Student: The target is a SnoaL-like domain-containing protein from Burkholderiales: MKEQPVTNYAEHPAVGQVIASFAALDPRDHAFSAGLIAPQGTWLRQGKILKGSAEARAALDDRPVNRATCHLVTNVRLELKDDDHVAGTYYLTAFQAITDSASTPPEPRLAAILECRDQLERAGDMWHITDKRSRRMMPPAIASAAR

The starting minibinder is: GMTIEAKYEKGKDPNILYANVRATLESGEIVERDIVFIYPPEKAEIVKKHMREVIKDLIKIYIAKN

Where do they meet?

Tutor: The binder's third strand pairs with the target's backbone at Val73 and Asn75, while its helix lies across the target's sheet, including Tyr91, Phe95 and Ile113. Every structure and binding effect here is predicted; none is measured. Each mutant is compared with the parent, the best design so far.

Student: The binder's Ile38 packs against the target's Ile19 and pairs with Val73. Is I38L favourable?

Tutor: Yes, it is predicted to be favourable, and this mutant becomes the parent. Leucine keeps the same contacts, so they don't explain the gain; its different branching may fit more comfortably.

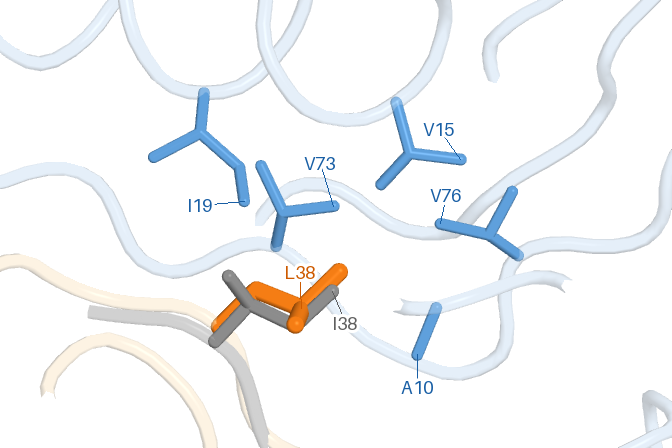
I38L, with the old side chain gray, the new one orange, and target residues including Ile19 and Val73 blue. In every panel, a dashed line is a polar contact in that particular model; the text counts only contacts that most of the models share.

Student: The binder's Phe37, on that strand, rests on the target's Leu72 and Thr74. Hypothetically, would F37Y leave this design worse at binding the target, or better?

Tutor: Much worse, by prediction. The mutant has no reliable pose, so I can only suggest that the added hydroxyl is hard to accommodate.

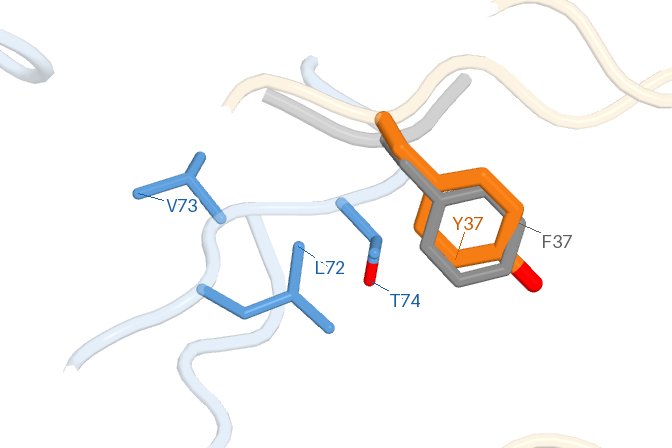
F37Y laid onto the parent's pose, beside target Leu72, Val73 and Thr74.

Student: In the binder's helix, Ile46 touches the target's Pro108. Is complex formation favoured by I46F?

Tutor: Strongly favoured in the model, so the parent now carries I38L+I46F. The ring reaches the target's Cys70, Leu72 and Phe95 as well as Pro108, probably filling a hydrophobic hollow. The binder's Phe37 and Tyr39 leave Leu72, while its Lys43 gains a hydrogen bond to the target's His71 backbone.

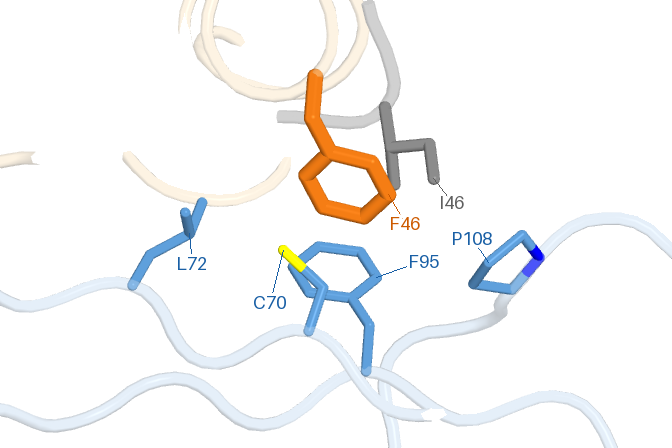
I46F among target Cys70, Leu72, Phe95 and Pro108.

Student: Further along the helix, Leu58 packs on the target's Thr74, Tyr91 and Ile113. Is L58I a favourable change?

Tutor: No, the prediction is unfavourable. Isoleucine keeps the first two contacts but loses Ile113. Branching nearer the backbone probably costs it that reach, and also suits a helix less well.

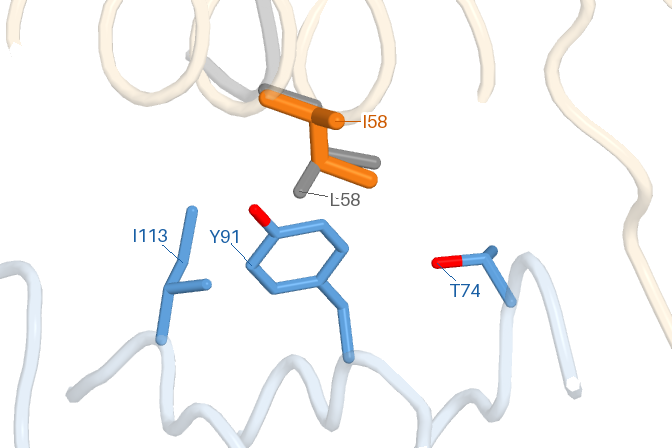
L58I with target Thr74, Tyr91 and Ile113.

Student: The binder's Glu53 only grazes the target's Phe95 and Leu110. Would the design fare worse or better with E53V?

Tutor: Neither; predicted binding is about the same, and the parent stays. Valine does pack against Phe95, but this position may be too peripheral for that to matter.

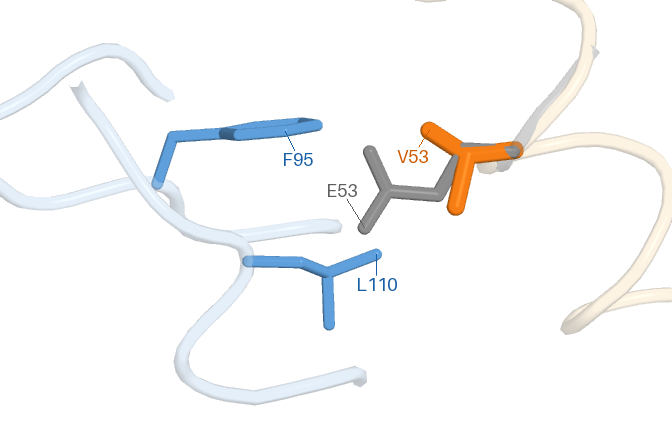
E53V near target Phe95 and Leu110.

Student: The binder's Phe46 sits among the target's Cys70, Leu72, Phe95 and Pro108. Does F46S favour the complex?

Tutor: It is strongly disfavoured in the prediction. Serine just brushes Pro108, and the binder shifts. A small polar side chain presumably leaves the hollow empty.

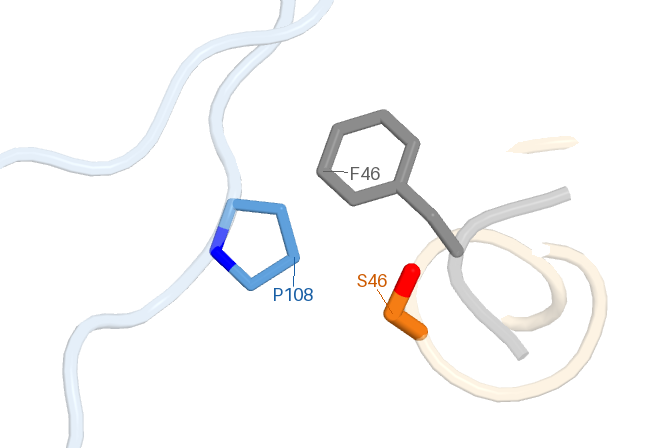
F46S near target Pro108, with the parent laid onto the mutant's pose.

Student: Is F46L, replacing the same ring, favourable?

Tutor: No, it is computed to be highly unfavourable. Leucine touches the target's Cys70, Phe95 and Pro108 but misses Leu72, and the binder's Lys43 loses its backbone hydrogen bond. Hydrophobicity alone seems insufficient.

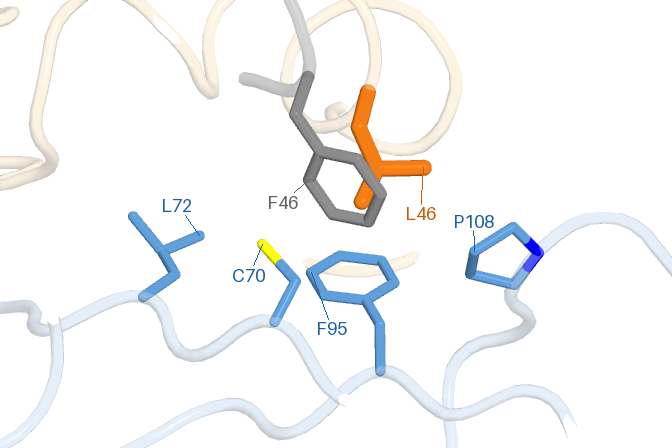
F46L among target Cys70, Leu72, Phe95 and Pro108.

Student: Next door, the binder's Val47 contacts the target's Leu72. Would V47F be better or worse?

Tutor: Worse, the model says. The new ring adds the target's Cys70, His71 and Phe95, but the binder's Phe46 loses Leu72 and its Lys43 loses the bond to His71. The two rings probably compete for space.

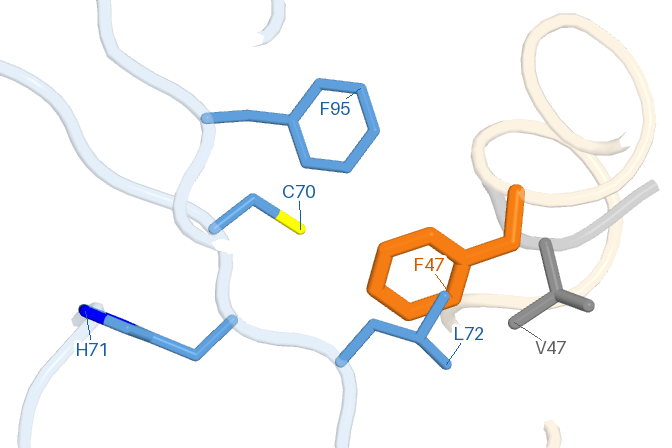
V47F with target Cys70, His71, Leu72 and Phe95.

Student: Back at the binder's Phe46 in its hollow, is the complex favoured by F46V?

Tutor: It is predicted to be disfavoured. Like leucine, valine keeps the other contacts but misses the target's Leu72. The contacts don't explain why it suffers less than leucine.

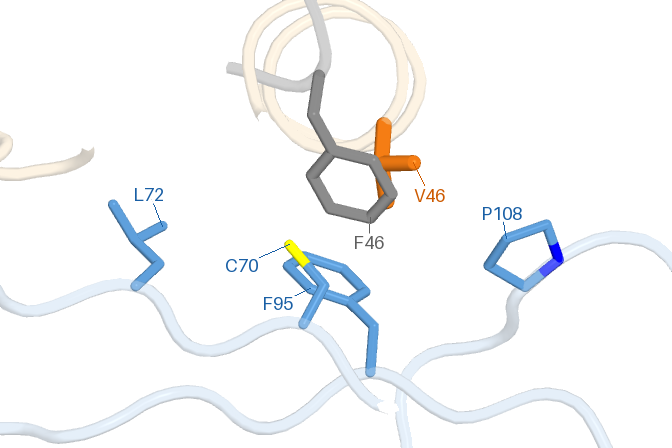
F46V among target Cys70, Leu72, Phe95 and Pro108.

Student: The binder's Val36 makes backbone hydrogen bonds with the target's Asn75. Is V36S favourable?

Tutor: It is neutral in the prediction, so valine stays. Serine keeps those bonds, which suggests this position contributes mainly through its backbone.

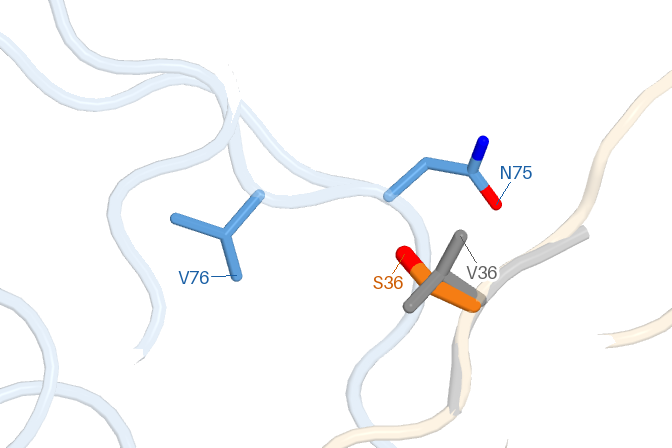
V36S beside target Asn75 and Val76.

Student: At the helix's end, Lys65 forms a salt bridge with the target's Glu115, hydrogen-bonds to Tyr91, packs on Met137 and lies near Arg135. Would K65N weaken the design's hold on the target or strengthen it?

Tutor: It is about the same, as modelled, and lysine is kept. Asparagine makes only a faint contact with Met137. Relief from the target's positively charged Arg135 may offset the lost bonds, or exposed bonds like these may be worth little.

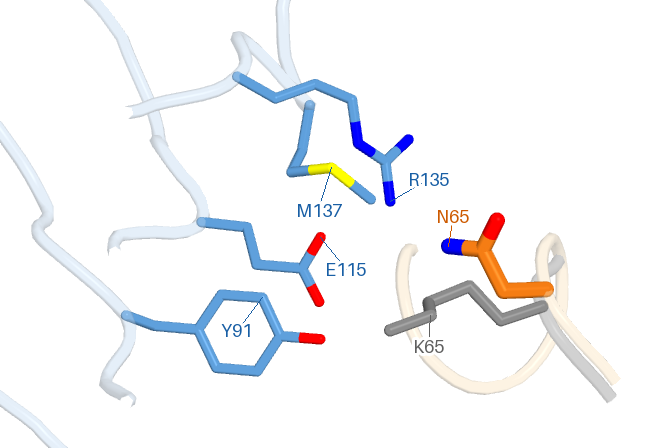
K65N near target Tyr91, Glu115, Arg135 and Met137.

Student: In this parent, the binder's Phe37 packs only on the target's Thr74. Does F37L favour complex formation?

Tutor: The model strongly disfavours it. Leucine still touches Thr74, but the binder's Phe46 loses the target's Leu72. The ring at 37 may support the packing around it.

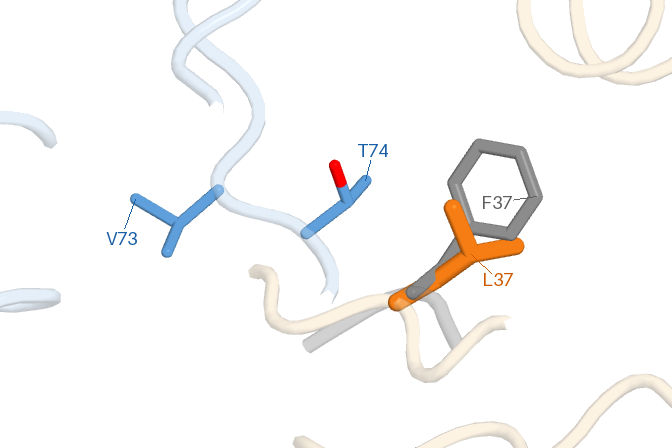
F37L beside target Val73 and Thr74.

Student: The binder's Glu42, early in the helix, hardly reaches the target's Ala23. Is E42M favourable?

Tutor: No, it is predicted to be very unfavourable, and no pose can be trusted. So slight a contact doesn't explain that. Glutamate might stabilise the start of the helix, but that is a guess.

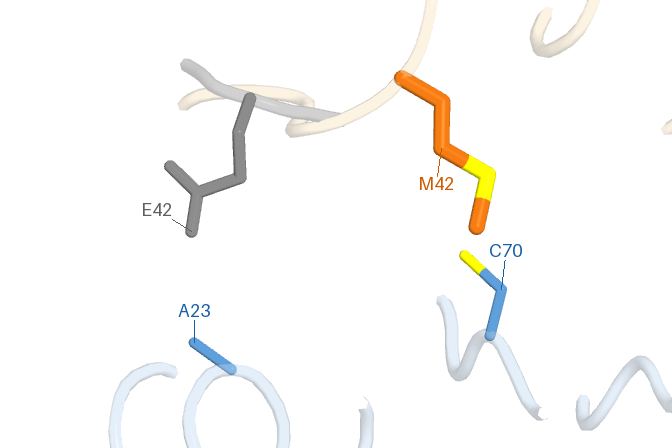
E42M laid onto the parent's pose, near target Ala23 and Cys70.

Student: With Phe46 now present and the binder's Phe37 on the target's Thr74, would F37Y be better or worse?

Tutor: Again much worse in the prediction. Tyrosine keeps Thr74, but the binder's Phe46 loses the target's Leu72, as with F37L. Position 37 appears to need both the ring's shape and its nonpolar tip.

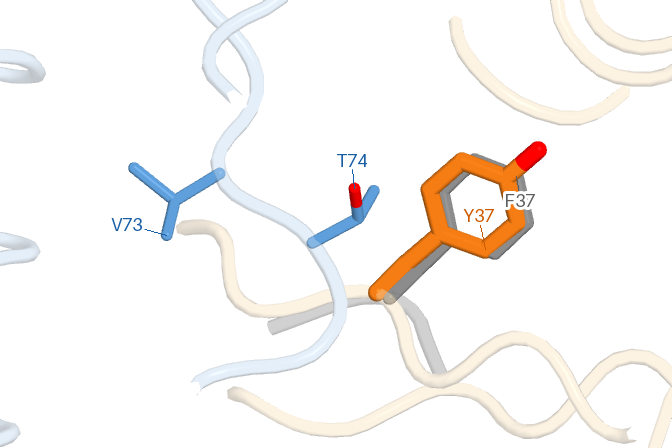
F37Y beside target Val73 and Thr74.

Student: And at the binder's Phe46, packed between the target's Cys70, Leu72, Phe95 and Pro108, does F46Y favour the complex?

Tutor: It is heavily disfavoured, by computation. Tyrosine misses Leu72, and the binder's Lys43 loses its backbone hydrogen bond. The hydroxyl probably keeps the ring from seating as phenylalanine does.

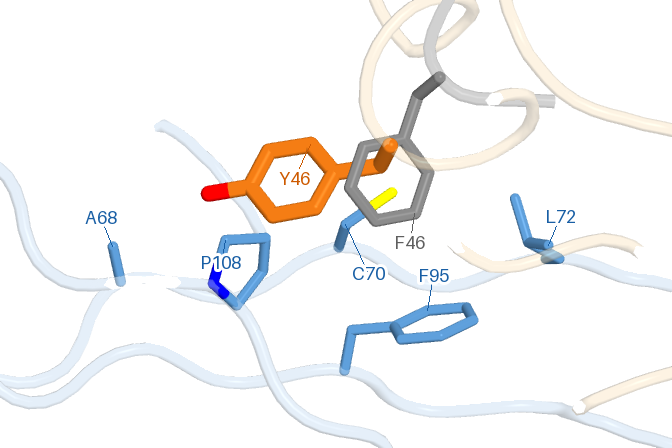
F46Y with target Ala68, Cys70, Leu72, Phe95 and Pro108.

Student: The binder's Lys43 forms a salt bridge with the target's Asp26, packs on Cys70 and hydrogen-bonds to the His71 backbone. Is K43L favourable?

Tutor: No, the predicted loss is large. Leucine keeps only Cys70, and the binder's Phe46 loses the target's Leu72. The lysine's charged tip likely anchors this end of the helix.

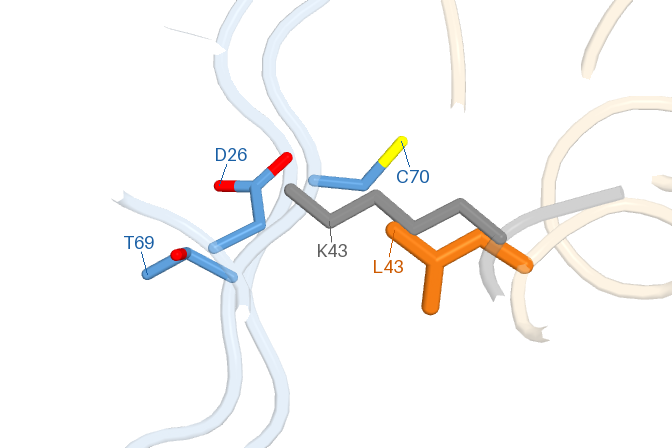
K43L near target Asp26, Thr69 and Cys70, with the parent laid onto the mutant's pose.

Student: Which design is best overall?

Tutor: I38L+I46F, which has a confidently modelled interface and is predicted to bind far better than the start: GMTIEAKYEKGKDPNILYANVRATLESGEIVERDIVFLYPPEKAEFVKKHMREVIKDLIKIYIAKN

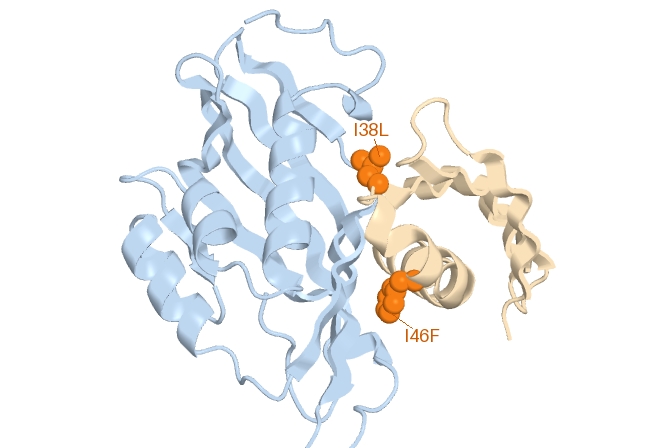
The final complex, with the target pale blue, the binder pale orange and the changed side chains as orange spheres.

Student: What does this target want from a binder?

Tutor: The predictions favour a strand paired with the target's Val73 and Asn75, carrying phenylalanine at 37 and leucine at 38. On the binder's helix, they favour phenylalanine at 46 to fill the hollow formed by the target's Cys70, Leu72, Phe95 and Pro108. They also favour lysine at 43 for the target's Asp26 and His71 backbone, leucine at 58 to reach its Ile113, and keeping glutamate at 42.

Binder positions 36, 53 and 65 each tolerate the one alternative tried. The predictions argue against smaller side chains or added hydroxyls at 37 and 46, a bulky ring at 47, and trading the charges at 42 or 43 for hydrophobic groups. Extra contacts are not expected to help if they disturb the packing around the binder's Phe46.